Scientist: The target is the histidine-containing phosphotransfer protein from Saponaria officinalis.

Target sequence: MAAGSKESLLRTMDAIITELEQEGLINKYFRLSSQLKEVNGPYFFANLLLTFISDTHNALMEIAKLLDEEFVNFDALDQIAIKLKGSASCIGLVCISRACANLRCGIDVKSHIGCIQAKNEIQHEFGRIHARLDAITQLEQQLILN

Starting binder sequence: SKVKIIAAVYLEVIRDVDKDAEDVVEEIKKGLDKSDGNPDAFISFLERFIEKNKGTLSPEVIDILKFQIAALKSL

Predicted starting complex, target first:
Amino acid sequence: MAAGSKESLLRTMDAIITELEQEGLINKYFRLSSQLKEVNGPYFFANLLLTFISDTHNALMEIAKLLDEEFVNFDALDQIAIKLKGSASCIGLVCISRACANLRCGIDVKSHIGCIQAKNEIQHEFGRIHARLDAITQLEQQLILN
Amino acid sequence: SKVKIIAAVYLEVIRDVDKDAEDVVEEIKKGLDKSDGNPDAFISFLERFIEKNKGTLSPEVIDILKFQIAALKSL
Repeated sequence: MAAGSKESLLRTMDAIITELEQEGLINKYFRLSSQLKEVNGPYFFANLLLTFISDTHNALMEIAKLLDEEFVNFDALDQIAIKLKGSASCIGLVCISRACANLRCGIDVKSHIGCIQAKNEIQHEFGRIHARLDAITQLEQQLILN
Repeated sequence: SKVKIIAAVYLEVIRDVDKDAEDVVEEIKKGLDKSDGNPDAFISFLERFIEKNKGTLSPEVIDILKFQIAALKSL
């Protein structure tokens, strides 16, 4: 890929990230995590985002399964919430991190309704960013293949 | 140093997540300094730190430290 095409990919990626910042969906750790590819290698950020997308999908499925049980295992639910919140915080996905904190609040008081509402919030906030995380991941991969 | 660049990111995350974690951050900085830029030495320090302190560290801080270890292992 020509240097002009690489610059165009970088501008497109920066535009998507700027939009996410303006919407308040990410904080400074998103760009800092992206910059770690300069240290950890060119695949680092793409793999980070792909792993997070997969982990979030799986977490939402397991949360729903746990909340459908006759006896809710709140300890198992909390372990999922902790892990997802930690990952979201490290990547700078601030709205998802907040939704995970709300799930932990529901768990603390053993509120089934509160946990369902927080699960739906996690699903909603993930839905807001998922396509743009995919787009960023594809742009990162195109930059590597050039 | 690559180890210091990675550590700086995740130490800031820890401070933002847990306002009471300043003592934890300072202890990790000491371990970072002793590691002298060696990623394996810092990983070993972090693993021992988690094991020694898991009864007092918040579960969220522990998960961020594991995230840091994964980043260091990818070097």

Colleague: All structures and binding effects here are computed, and none has been measured.

Scientist: What does p.Ile6Leu do to the binder?

Colleague: The modelled interaction gets weaker. Ile6, in the binder's first helix, rests against the target's Val39, whereas leucine only grazes target Leu36 and Asn40. The two are equally large and oily, so the different branching probably costs the fit.

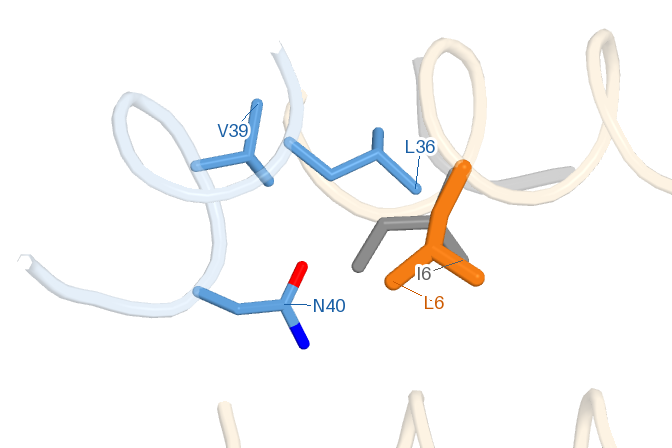
Binder p.Ile6Leu beside target Leu36, Val39 and Asn40, with the old side chain gray, the new one orange and target residues blue. The close-ups each come from a single predicted structure, whose polar contacts are dashed; the discussion ignores those that don't recur across predictions.

Scientist: And p.Phe49Tyr, in the third helix?

Colleague: The calculation is essentially indifferent. Neither ring keeps a steady contact with the target, so the added hydroxyl has no evident partner there.

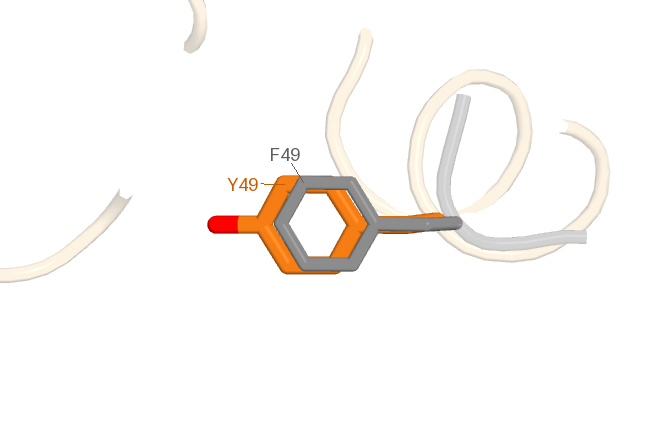
Binder p.Phe49Tyr, with no target residue close enough to draw.

Scientist: What about p.Ser74Tyr, at the end of the fourth helix?

Colleague: It underperforms in silico. Serine hydrogen-bonds to target Asn40. Tyrosine instead leans on Asn40 and Phe44 and hydrogen-bonds to target Asn47. The bulky ring reaches further, but apparently doesn't repay the loss of serine's bond.

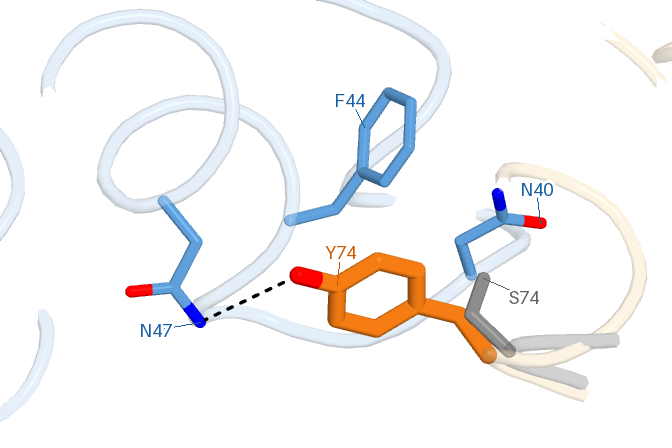
Binder p.Ser74Tyr with target Asn40, Phe44 and Asn47.

Scientist: How does p.Asp16Asn/p.Asp63Phe fare?

Colleague: It is strongly disfavored by the calculation, and no reliable binding arrangement emerges. In the starting binder, Asp16 lies against and hydrogen-bonds to target Tyr29, while Asp63 brushes target Ile82, Lys83, Gly86 and Ser87. Losing the charge at 16 or crowding a ring in at 63 could each be responsible.

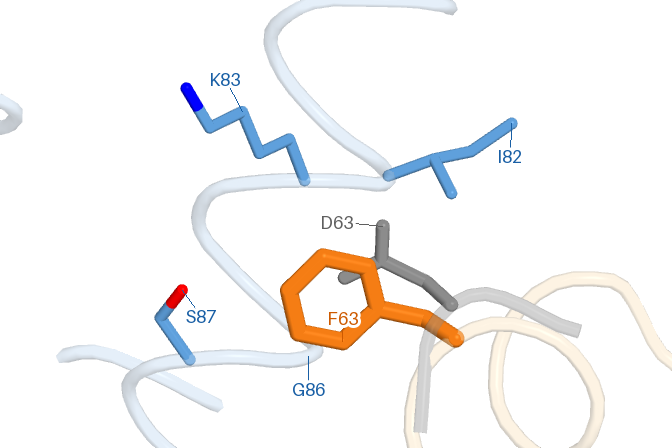
Binder p.Asp63Phe with target Ile82, Lys83, Gly86 and Ser87.

Scientist: What happens with p.Glu12Tyr?

Colleague: The modelled interaction gets much weaker. Glu12, in the first helix, sits against target Tyr29 and shares a hydrogen bond involving the backbone. The mutant can't be placed with confidence, so I can only infer that a rigid, neutral ring suits this spot less than a flexible acid.

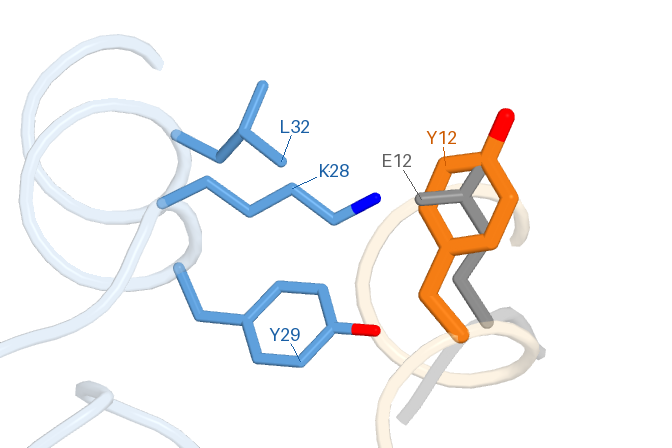
Binder p.Glu12Tyr with target Lys28, Tyr29 and Leu32.

Scientist: And p.Ile6Tyr?

Colleague: It performs about level with the starting design in silico, but the binder docks differently. Where isoleucine meets target Val39, tyrosine contacts target Leu48, Thr51 and Ser87 and hydrogen-bonds to Asp55. That is an alternative arrangement with no predicted advantage, so we keep isoleucine.

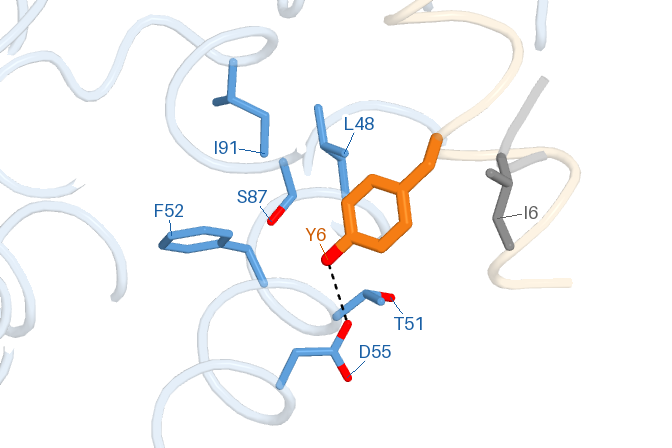
Binder p.Ile6Tyr with target Leu48, Thr51, Phe52, Asp55, Ser87 and Ile91, the old binder overlaid on the new pose.

Scientist: What does p.Ile64Lys do?

Colleague: It is predicted to destabilize the complex severely, leaving no trustworthy pose. Ile64, in the fourth helix, presses against target Cys90. Lysine would bring a charge into that nonpolar contact, and shielding a charge from water is usually costly.

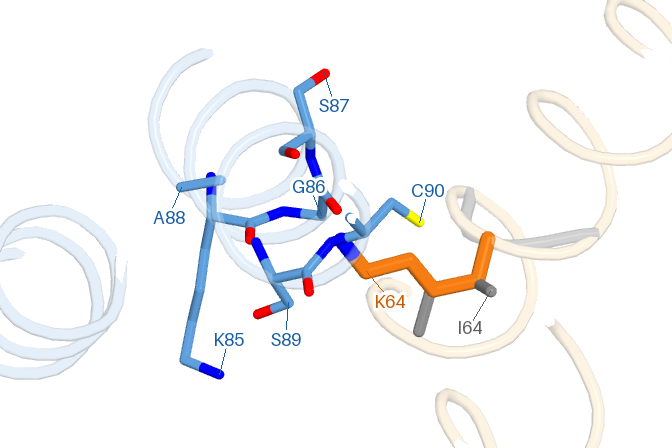
Binder p.Ile64Lys, overlaid on the earlier pose, with target Lys85 through Cys90.

Scientist: How about p.Asp16Glu?

Colleague: The calculation strongly disfavors it, and the binder's placement becomes uncertain. Glutamate keeps the charge but is one carbon longer, which suggests that the hydrogen bond to target Tyr29 depends on aspartate's exact reach.

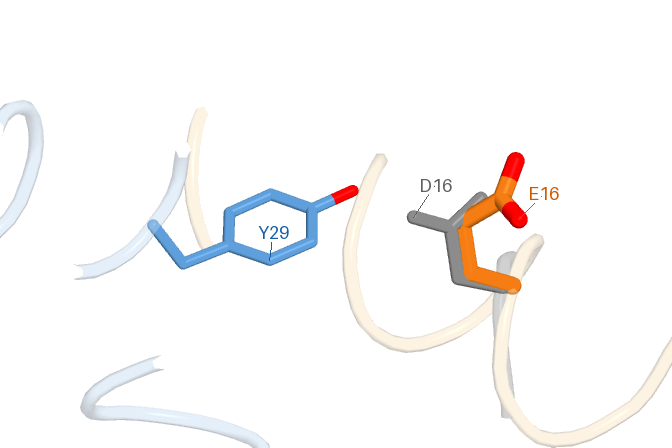
Binder p.Asp16Glu, overlaid on the earlier pose, with target Tyr29.

Scientist: And p.Lys19Pro, in the loop after the first helix?

Colleague: It outperforms the starting design in silico and becomes the current lead. Neither residue steadily touches the target, so contacts don't explain the gain. Proline restricts the backbone and may help hold the loop in a useful shape.

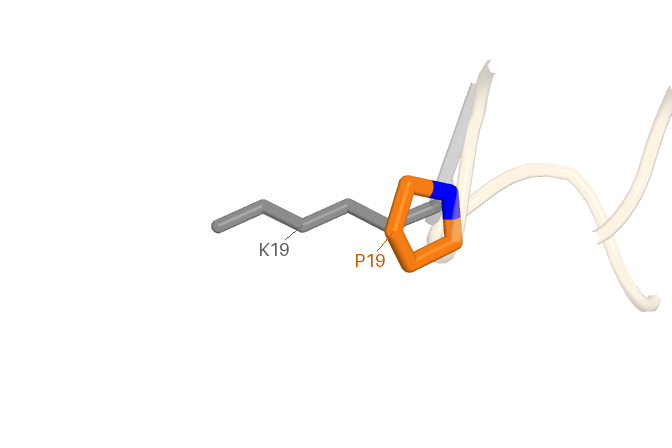
Binder p.Lys19Pro, with no target residue near enough to draw.

Scientist: What does p.Pro59Gly/p.Glu60Arg do to that lead?

Colleague: The modelled interaction weakens sharply, with no dependable pose. Early in the fourth helix, Pro59 rests on target Ile82 and Glu60 forms a salt bridge with target Lys85. Glycine removes the ring and loosens the backbone, while arginine would set a positive charge against another. Either could do the damage.

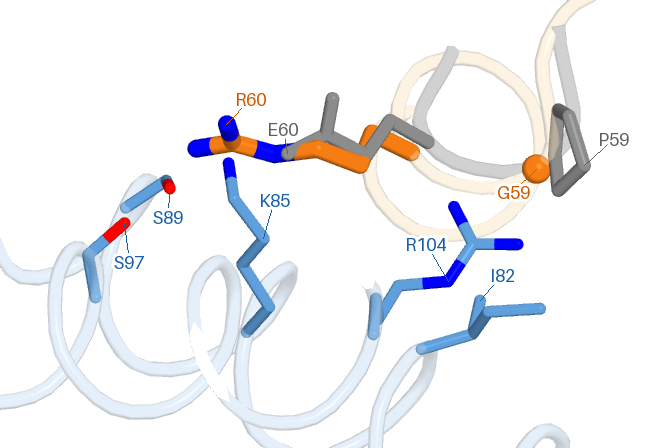
Binder p.Pro59Gly/p.Glu60Arg, overlaid on the earlier pose, with target Ile82, Lys85, Ser89, Ser97 and Arg104.

Scientist: What about p.Glu12Leu/p.Val13Asp?

Colleague: This mutant underperforms badly in silico and can't be reliably positioned. In the current lead, Glu12 forms a salt bridge with target Lys28 besides contacting Tyr29, and Val13 nestles against target Tyr29, Ser89 and Cys90. Leucine can't make that bridge, and aspartate puts a charge into a largely nonpolar niche. Their effects can't be separated.

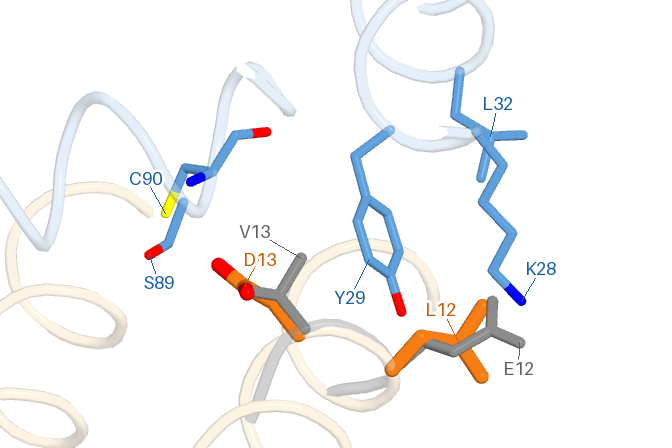
Binder p.Glu12Leu/p.Val13Asp, overlaid on the earlier pose, with target Lys28, Tyr29, Leu32, Ser89 and Cys90.

Scientist: And p.Ile6Asn?

Colleague: It is predicted to stabilize the complex greatly, and joins Pro19 in the current lead. Asparagine trades the contact with target Val39 for one with Leu36 and a hydrogen bond to Asn40. Elsewhere, binder Asp63 settles against target Lys83, while binder Ala71 and Ser74 lose their hydrogen bonds to Asn40. Leucine came near the same target residues but lacks an amide, so a compact polar partner for Asn40 seems to be what helps.

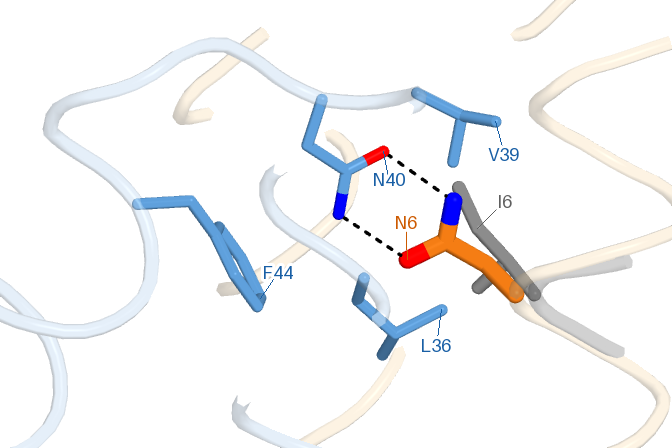
Binder p.Ile6Asn with target Leu36, Val39, Asn40 and Phe44.

Scientist: What does p.Ala21Ser change?

Colleague: The modelled interaction stays much the same. This loop position has no lasting contact with the target as either residue, and we keep alanine.

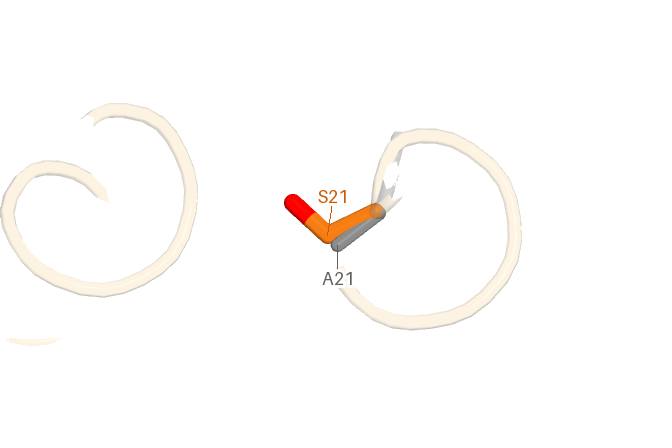
Binder p.Ala21Ser, with no target residue within drawing range.

Scientist: How does p.Glu60Leu/p.Phe67Met compare?

Colleague: It is disfavored by the calculation. Glu60 now only skims target Lys85 and Arg104, and leucine leans on Lys85. Phe67, in the fourth helix, spans target Leu48, Ser87, Cys90 and Ile91, but methionine retains just Ser87 and Cys90. Binder Asn6 and Tyr10 also lose target Leu36, and Asp63 loses Lys83, although Ala71 and Ser74 regain their bonds to Asn40. Poorer filling of the hydrophobic patch is plausible, but neither replacement is tested alone.

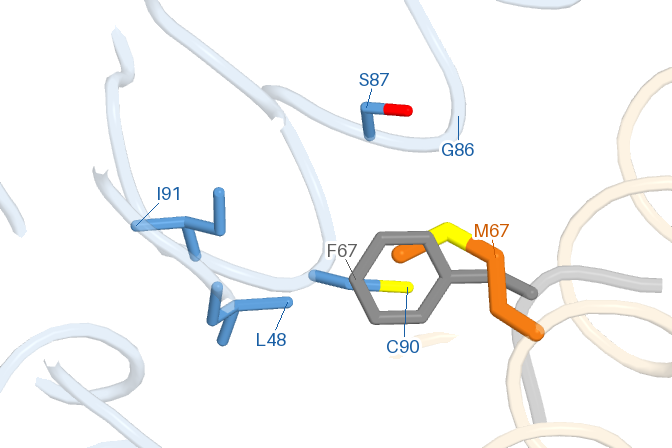
Binder p.Phe67Met with target Leu48, Gly86, Ser87, Cys90 and Ile91.

Scientist: And p.Glu60Asp/p.Asp63Ala?

Colleague: The modelled interaction gets stronger, so both replacements enter the current lead. Asp60 forms a salt bridge with target Lys85, which glutamate was only skimming. Ala63 keeps the contact with target Ile82 and gives up Lys83, while binder Leu75 gains target Phe44. The shorter acid may be better placed, and alanine may suit the oily Ile82, but I can't divide the credit.

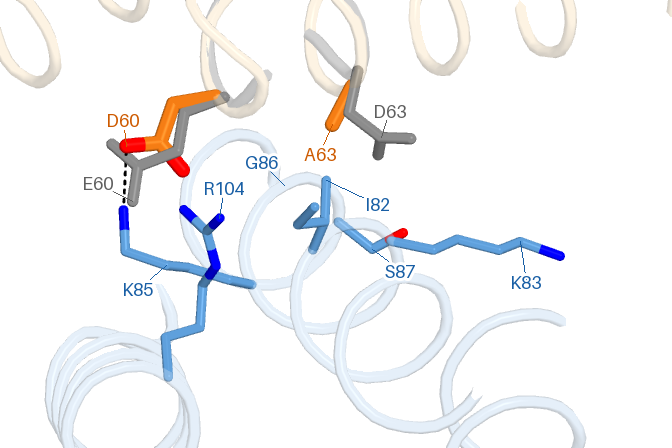
Binder p.Glu60Asp/p.Asp63Ala with target Ile82, Lys83, Lys85, Gly86, Ser87 and Arg104.

Scientist: What about p.Asn6Ile/p.Leu72Tyr?

Colleague: That pair is predicted to destabilize the complex. Isoleucine touches target Leu36 and Asn40 but can't make asparagine's hydrogen bond, and binder Leu75 loses target Phe44. Position 72, in the fourth helix, makes no steady target contact either way. This fits the earlier preference for Asn6, though the tyrosine could contribute indirectly.

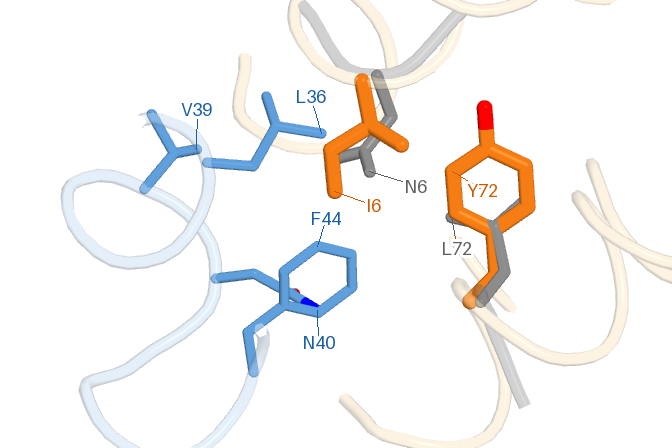
Binder p.Asn6Ile/p.Leu72Tyr with target Leu36, Val39, Asn40 and Phe44.

Scientist: And p.Tyr10His, in the first helix?

Colleague: The calculation shows no real preference. Both rings lie against target Cys90, so the smaller one apparently suffices. The current lead keeps tyrosine.

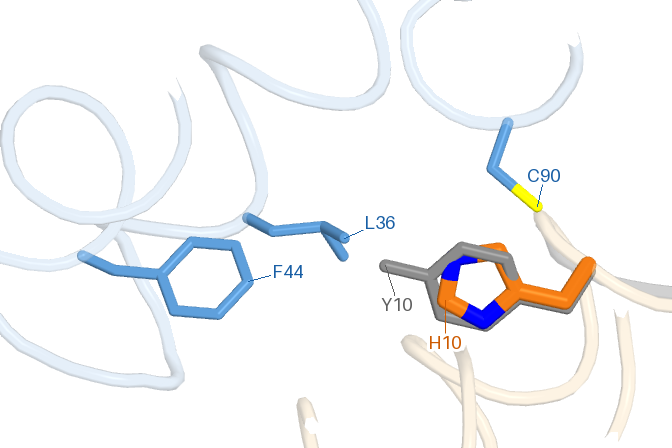
Binder p.Tyr10His with target Leu36, Phe44 and Cys90.

Scientist: Which design comes out best overall?

Colleague: The one carrying p.Ile6Asn/p.Lys19Pro/p.Glu60Asp/p.Asp63Ala. It far outperforms the starting binder in silico, and its interface is predicted with confidence.

Final binder sequence: SKVKINAAVYLEVIRDVDPDAEDVVEEIKKGLDKSDGNPDAFISFLERFIEKNKGTLSPDVIAILKFQIAALKSL

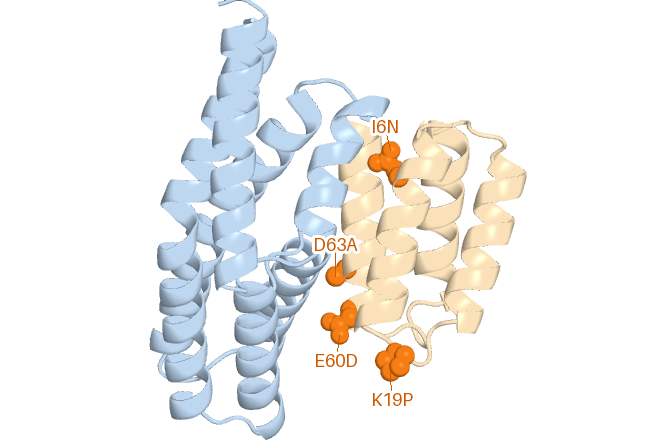
The final complex, with the target pale blue, the binder pale orange and side chains that differ from the start as orange spheres.

Scientist: So what does this target want from a binder?

Colleague: The predictions favor a nonpolar center with well-placed polar partners around it, supplied by the binder's first and fourth helices. Val13, Ile64, Phe67 and a ring at position 10 gather around target Cys90, with Phe67 extending to Leu48 and Ile91. Binder Lys2, Ile5 and Val9 cover target Val39, Leu32 and Leu36, while binder Ala71 and Leu75 meet target Phe44.

Among polar contacts, they favor an amide at binder position 6 for target Asn40, and Glu12 and Asp16 beside target Tyr29. They also favor Asp60 facing target Lys85 together with a small Ala63, which joins binder Pro59 on target Ile82. Proline at loop position 19 is preferred without any steady target contact.

They argue against a charge at binder position 64, a longer acid at 16, and tyrosine at 12 or 74. Less certainly, since these appear only in double mutants, they discourage a charge at 13, glycine at 59, a positive residue at 60, a bulky ring at 63 and losing the ring at 67.